# Designing a minibinder for a clostridial Mor domain protein

The target was a Mor transcription activator domain-containing protein from Clostridia.

Target sequence: MIEIPQWLRDTDPALLPEQHRKIAELIGYDKMLNLVSTYSGDYLYIPKLDAIIRAVRNKSLIEDHRKGTAPLELAHKYDLSVVQVYEIIKRAQADRNDEQITFFEGK

Starting binder sequence: PSLPEQYEMVDGTIDTLRRILGGLEARLRRLRAAGASKEAIEATESQIRQTAAALDQNFARLRELAPMIARERRANQ

This is the structural model for those sequences.
């Protein structure tokens, strides 16, 4: 992490390039500076909100399944088709298997 | 067959059963939209339950095979 000089922290945000200013308006100037210092020159993907919502829901569903809730019951609880529930379960099982088996097994 | 071959066979069976399940869910939606008889709807629901039970059995087998394969690979290193 590059150390941010104090004079930059004291700079009027209005002097920023437009893109940096928009970010500072969203999260605050100091947090924007920390972001730039941490990721300077790197690509940062911002995922869609609905992808985040689905990921959190799927994680909750996977935990319920691990605790013994049947997939048919999960379909009702989460208002998903049974096919969607098994798709989520299959992805979770594949991720677990990759962790247990070397990556070369997956070819 | 080898443990990796058994794994791939079970994984393939899961994919087939998921495809069958998708067709059954589509049929159930069509039957309900058409106002089909209670008997036709219940028969399709029974097939969904049977397919789900087969899926659960195959997922359980897959969970069993993964650590067996990992142990075999460590033993062969």
């Amino acid at each position: 992490m590059i150390e941010i000089p104090q004079w930059l922290r004291d700079t009027d945000p209005a002097l920023l390039p437009e893109q940096h200013r928009k970010i500072a308006e969203l999260i605050g100037y100091d947090k924007m500076l920390n972001l730039v210092s941490t990721y300077s020159g790197d690509y940062l993907y911002i995922p869609k909100l609905d992808a985040i919502i689905r990921a959190v829901r799927n994680k909750s569903l996977i935990e319920d399944h691990r605790k013994g809730t049947a997939p048919l019951e999960l379909a009702h609880k989460y208002d998903l088709s049974v096919v969607q529930v098994y798709e989520i379960i299959k992805r979770a099982q594949a991720d677990r298997n990759d962790e247990q088996i070397t990556f070369f097994e997956g070819k | 067959p080898s443990l990796p071959e058994q794994y791939e066979m079970v994984d393939g069976t899961i994919d087939t059963l998921r495809r069958i399940l998708g067709g059954l869910e589509a049929r159930l939606r069509r039957l309900r939209a058409a106002g089909a008889s209670k008997e036709a709807i219940e028969a399709t629901e029974s097939q969904i339950r049977q397919t789900a039970a087969a899926l659960d059995q195959n997922f359980a087998r897959l969970r069993e095979l993964a650590p067996m394969i990992a142990r075999e690979r460590r033993a062969n290193q």

All structures and binding effects described here are computed estimates that only experiments could confirm.

Round 1. R18V — predicted effect: favorable for binding. On the binder's first helix, R18 had rested against the target's E87 and K90, bringing its positive charge close to that of the lysine. Valine made only light contact with the target's V83 and E87. Relief of charge repulsion probably outweighed the lost packing, and this design became the reference, the best design so far.

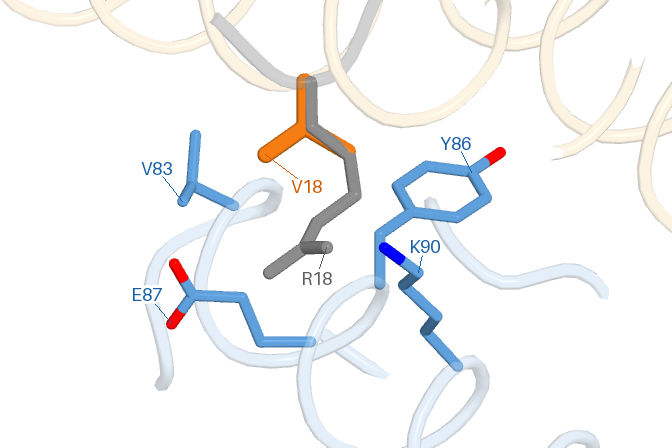
R18V is shown with target V83, Y86, E87 and K90, with the old side chain in gray, the new one in orange and the target's residues in blue. These views use one predicted model apiece and draw its polar contacts as dashes; the discussion ignores those that don't recur across predictions.

Round 2. For I14E with E25Y, the computed result was much weaker binding. On helix 1, I14 had leaned on the target's K90, while E25 had lain against target S81, V82 and V83 and accepted hydrogen bonds from the backbone of the two valines. The double mutant could not be placed reliably on the target, so neither mutation could be singled out. Both were discarded.

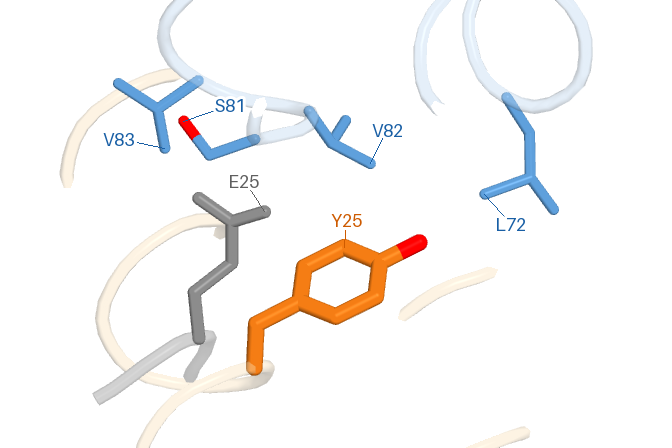
E25Y is shown with target L72, S81, V82 and V83.

Round 3. Binding was evaluated for F59W, which was predicted to hurt it severely. F59, on helix 2, had nestled against the target's Y86, I89 and K90. With tryptophan there, no trustworthy model of the complex emerged. The larger ring may not have fitted the space that phenylalanine filled, and F59 stayed.

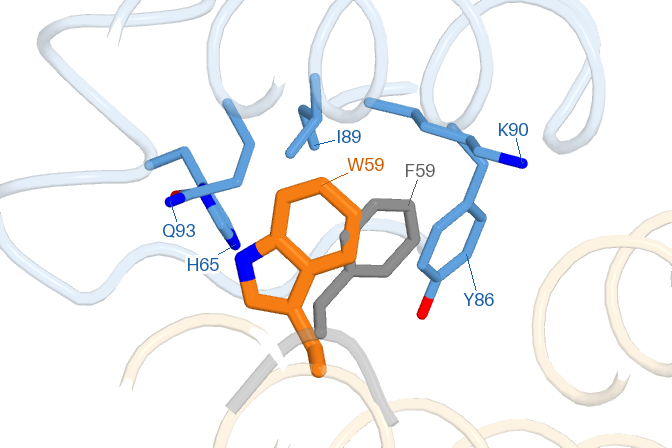
F59W is shown with target H65, Y86, I89, K90 and Q93.

Round 4. P67A — predicted effect: roughly neutral for binding. Proline and alanine at this helix 2 position both just grazed the target's Q100. Elsewhere, binder F59, I69 and A70 picked up contacts with target Q93, I101 and Q100, respectively. Alanine generally suits a helix better than proline, but neither that nor the added contacts brought a clear gain, and the reference stood.

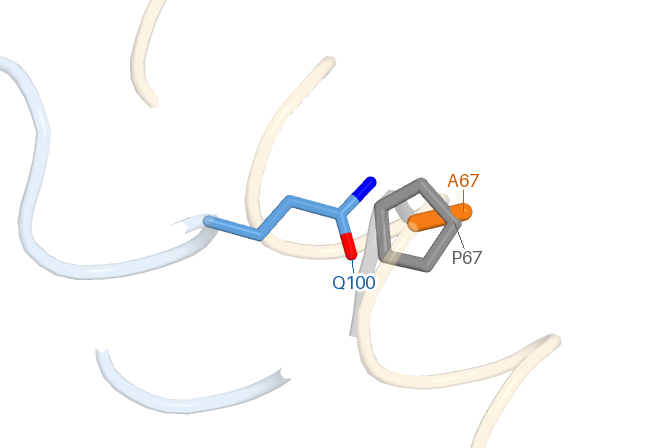
P67A is shown with target Q100.

Round 5. The computation for D15E with A52G gave weaker binding. On helix 1, D15 had formed a salt bridge with the target's K90, which the longer glutamate hardly reached. On helix 2, glycine kept the backbone hydrogen bond to target Y86 but lost alanine's packing against Y86 and L72. Binder D56 also lost contact with target P71, while F59 gained one with Q93. Either mutation could have been responsible, and neither was kept.

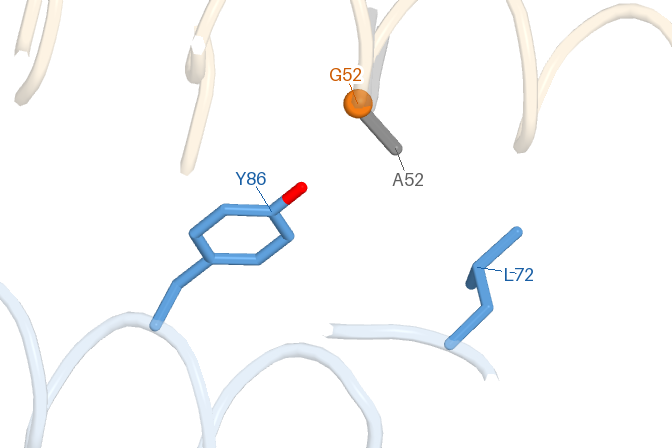
A52G is shown with target L72 and Y86.

Round 6. E25A was evaluated alone and was predicted to hurt binding badly. The model no longer settled on a dependable bound arrangement. Alanine has no polar side-chain group to offer the backbone of target V82 and V83, where glutamate had made hydrogen bonds, so leaving that patch without a polar neighbor may have been the cost. E25 was retained.

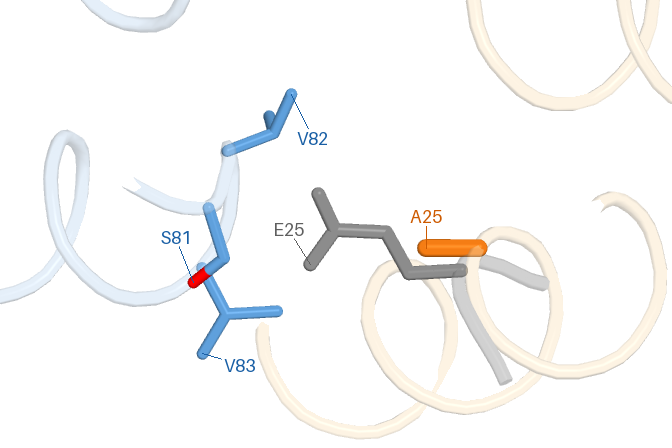
E25A is shown with target S81, V82 and V83.

Round 7. A66V — predicted effect: about neutral for binding. A66, on helix 2, had sat against the target's N97, and valine touched both N97 and Q100. There seemed to be room for a slightly larger side chain, though extra nonpolar contact with these polar residues apparently added little. The reference kept alanine.

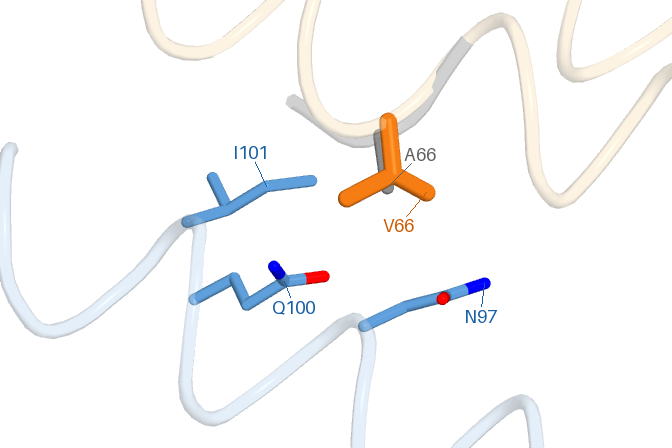
A66V is shown with target N97, Q100 and I101.

Round 8. For D15K, the computed outcome was weaker binding. The aspartate's salt bridge with target K90 gave way to a faint contact between lysines. As with the arginine at binder position 18, a positive charge near K90 was probably unwelcome. The mutation was dropped.

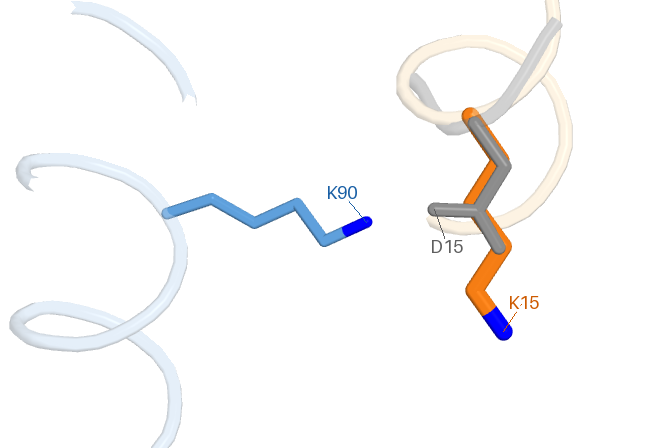
D15K is shown with target K90.

Round 9. Binding was evaluated for L62M, which was predicted neither to help nor to hurt appreciably. L62, on helix 2, had only brushed the target's N97, whereas the more flexible methionine settled against target Q93. Exchanging one hydrophobic side chain for another beside these amides seemed to offer little, and the reference was unchanged.

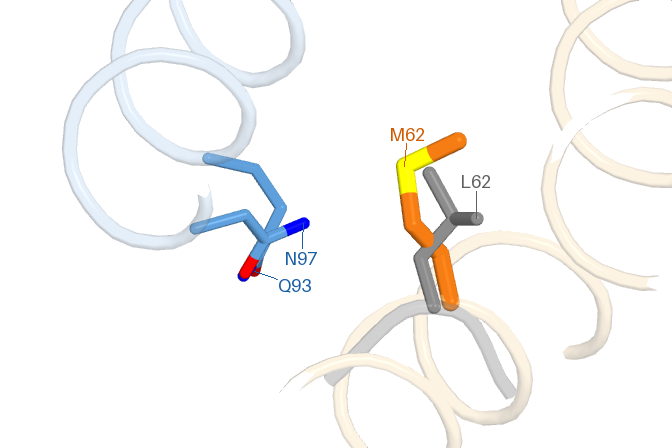
L62M is shown with target Q93 and N97.

Round 10. Y7W with E25R — predicted effect: strongly unfavorable for binding. Y7, on helix 1, had both packed against and hydrogen bonded to the target's N97. Tryptophan removed its hydroxyl, while arginine put a long, positive side chain where E25 had accepted hydrogen bonds from the target backbone. Without a reliable bound structure, and with both changes made together, the loss could not be apportioned. Neither was carried forward.

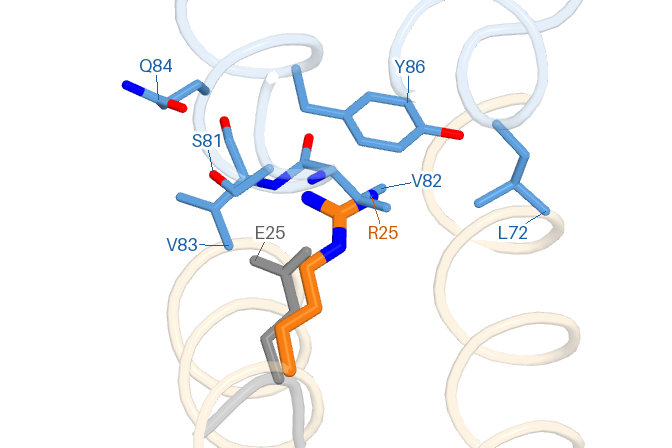
E25R is shown with target L72, S81, V82, V83, Q84 and Y86, with the variant laid onto the earlier design's pose.

Round 11. The computation for A66L indicated weaker binding. Leucine still met the target's N97, as alanine had, but binder R63 lost its contact with target Q93. Since valine had been tolerated here, leucine's longer reach may have disturbed the fit of this stretch of helix 2. Alanine remained.

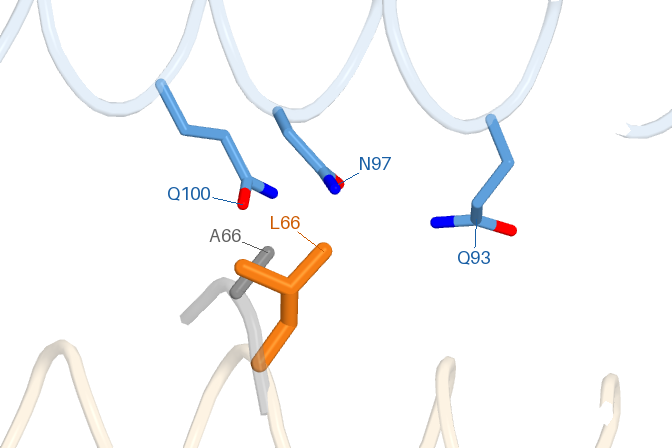
A66L is shown with target Q93, N97 and Q100.

Round 12. V18L and G22S were evaluated together and were predicted to help binding. V18 had only skimmed the target's V83 and E87, whereas leucine lay against target Y86. One helical turn along, serine touched target V83 as lightly as glycine had, and far away binder I69 gained contact with target I101. Hydrophobic packing against the tyrosine was a plausible benefit, as was replacing a flexible glycine within a helix, but the two were not separated. Both mutations entered the new reference.

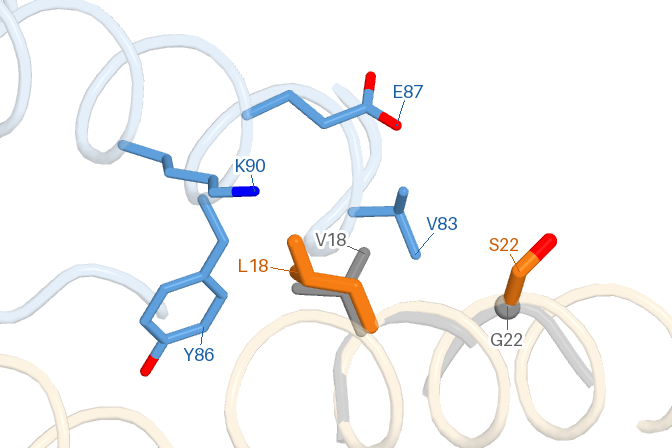
V18L and G22S are shown with target V83, Y86, E87 and K90.

Round 13. I48R — predicted effect: unfavorable for binding. I48 had been in marginal contact with the target's L72. Arginine instead grazed target V82, and binder E25 lost its contact with target S81. A long, charged side chain probably suited this hydrophobic edge poorly and may have unsettled E25. Isoleucine was kept.

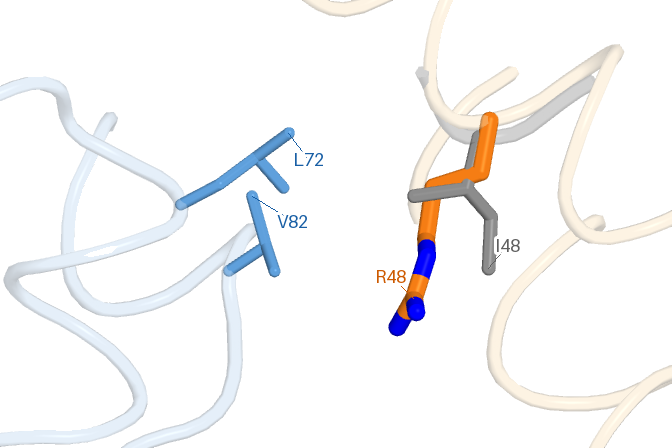
I48R is shown with target L72 and V82.

Round 14. For L18I, computed binding was essentially unaltered. Isoleucine rested on the target's Y86 just as leucine had, and binder F59 gained contact with target Q93. The position seemed to care little about branching, provided that a hydrophobic side chain of this size reached the tyrosine. Leucine stayed in the reference.

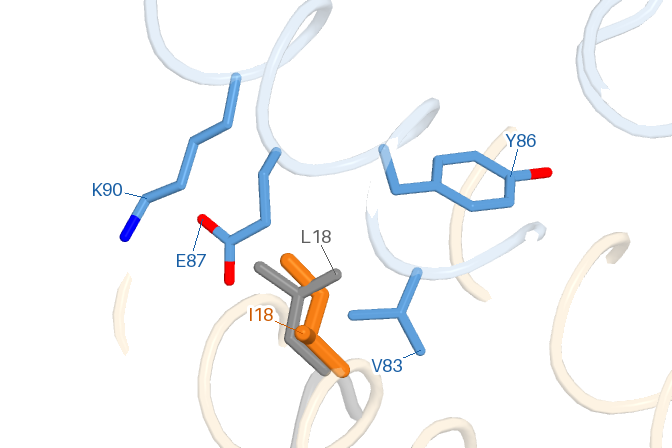
L18I is shown with target V83, Y86, E87 and K90.

Round 15. Binding was evaluated for L62Q, which was predicted to help. Leucine had brushed the target's N97, and glutamine made only light contact with N97 and Q93. The clearer changes were nearby: binder R63 and the backbone of F59 formed hydrogen bonds with target Q93, and binder A66 gained contact with target I101. Unlike leucine or methionine, glutamine may have let helix 2 settle better against this polar surface, an indirect benefit. This design became the reference.

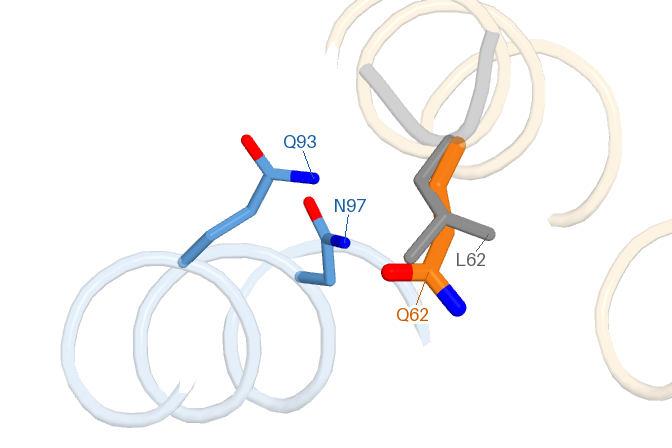
L62Q is shown with target Q93 and N97.

Round 16. E25S — predicted effect: close to neutral for binding. Serine only lightly touched target V82 and V83, giving up glutamate's backbone hydrogen bonds and its packing against S81 and V82. The contacts did not explain why this was tolerated when alanine had not been. A small polar group may have sufficed, or the mutations adopted since round 6 may have made the binder less dependent on this site. The reference kept E25.

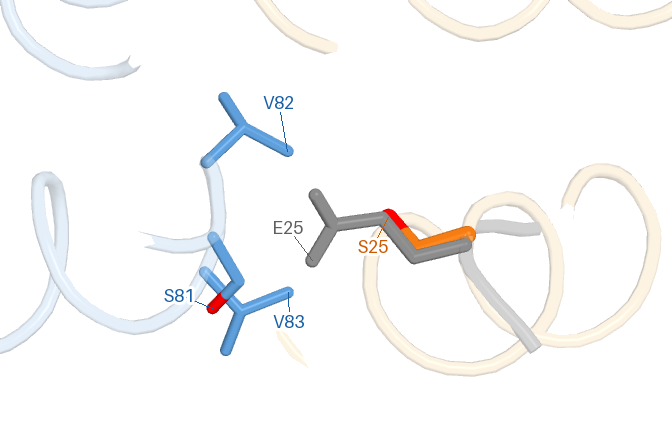
E25S is shown with target S81, V82 and V83.

Round 17. The computation for D11A showed little change in binding. On helix 1, D11 had formed a salt bridge with the target's K90. Alanine made no lasting contact with the target, and binder I14 also lost its hold on K90. The bridge thus appeared dispensable, perhaps because D15 was still available to pair with the lysine. The mutation was not adopted.

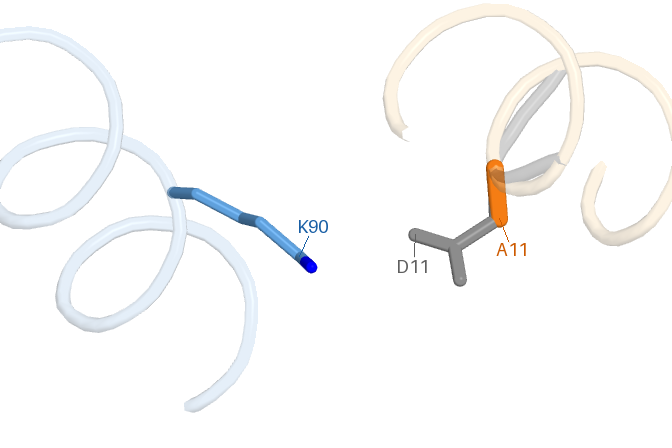
D11A is shown with target K90.

Round 18. D15Q was evaluated and was predicted neither to help nor to hurt noticeably. Glutamine replaced the salt bridge to target K90 with a glancing contact. This suggested that D15K had suffered more from its positive charge than from the missing bridge, and it raised suspicion of A52G in round 5, although the reference had changed since both rounds. D15 was retained.

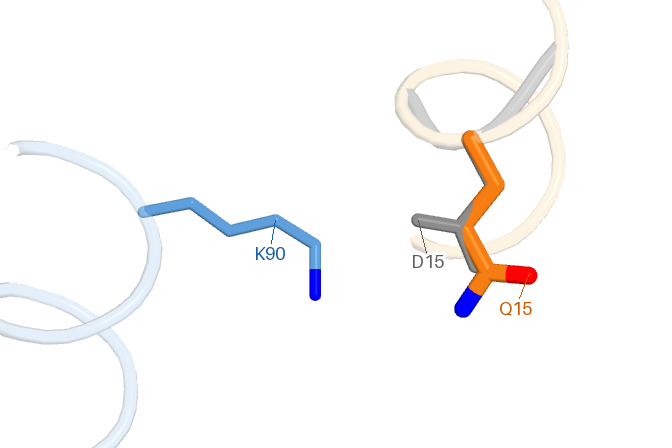
D15Q is shown with target K90.

The best design overall came from round 15 and differed from the start by R18L, G22S and L62Q. It was predicted to bind far better than the starting binder, and its interface was modelled with confidence.

Final binder sequence: PSLPEQYEMVDGTIDTLLRILSGLEARLRRLRAAGASKEAIEATESQIRQTAAALDQNFARQRELAPMIARERRANQ

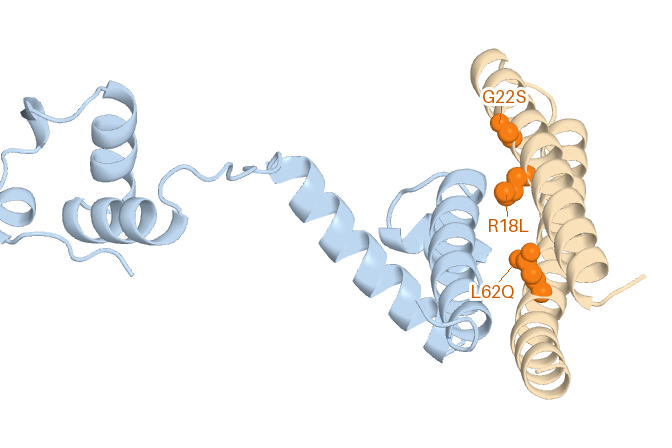
The whole final complex is shown with the target in pale blue, the binder in pale orange and the side chains that differ from the start as orange spheres.

The predictions favored a hydrophobic center built around the target's Y86. Binder L18, L21, A52, L55 and F59 surrounded this tyrosine, and D56 and the backbone of A52 hydrogen bonded to it. Leucine or isoleucine suited position 18, and phenylalanine suited position 59, where it also reached target I89, K90 and Q93.

Near target K90, the models favored acidic or uncharged binder residues, and either the D11 or the D15 salt bridge could be given up singly. Facing the backbone of target V82 and V83, they favored a polar residue at binder position 25: glutamate or, in the final background, serine.

Along target Q93 and N97, they favored glutamine at binder position 62 and a small residue, alanine or valine, at 66, with Y7 and R63 supplying hydrogen bonds. Beyond these, binder I69 met target I101, R73 paired with target E105, and R74 and Q77 engaged target F104, although these binder positions were never varied.

The changes to avoid, according to the predictions, were positive charge at binder positions 15 and 18 beside target K90, arginine at 48, alanine at 25, and side chains as large as tryptophan at 59 or leucine at 66.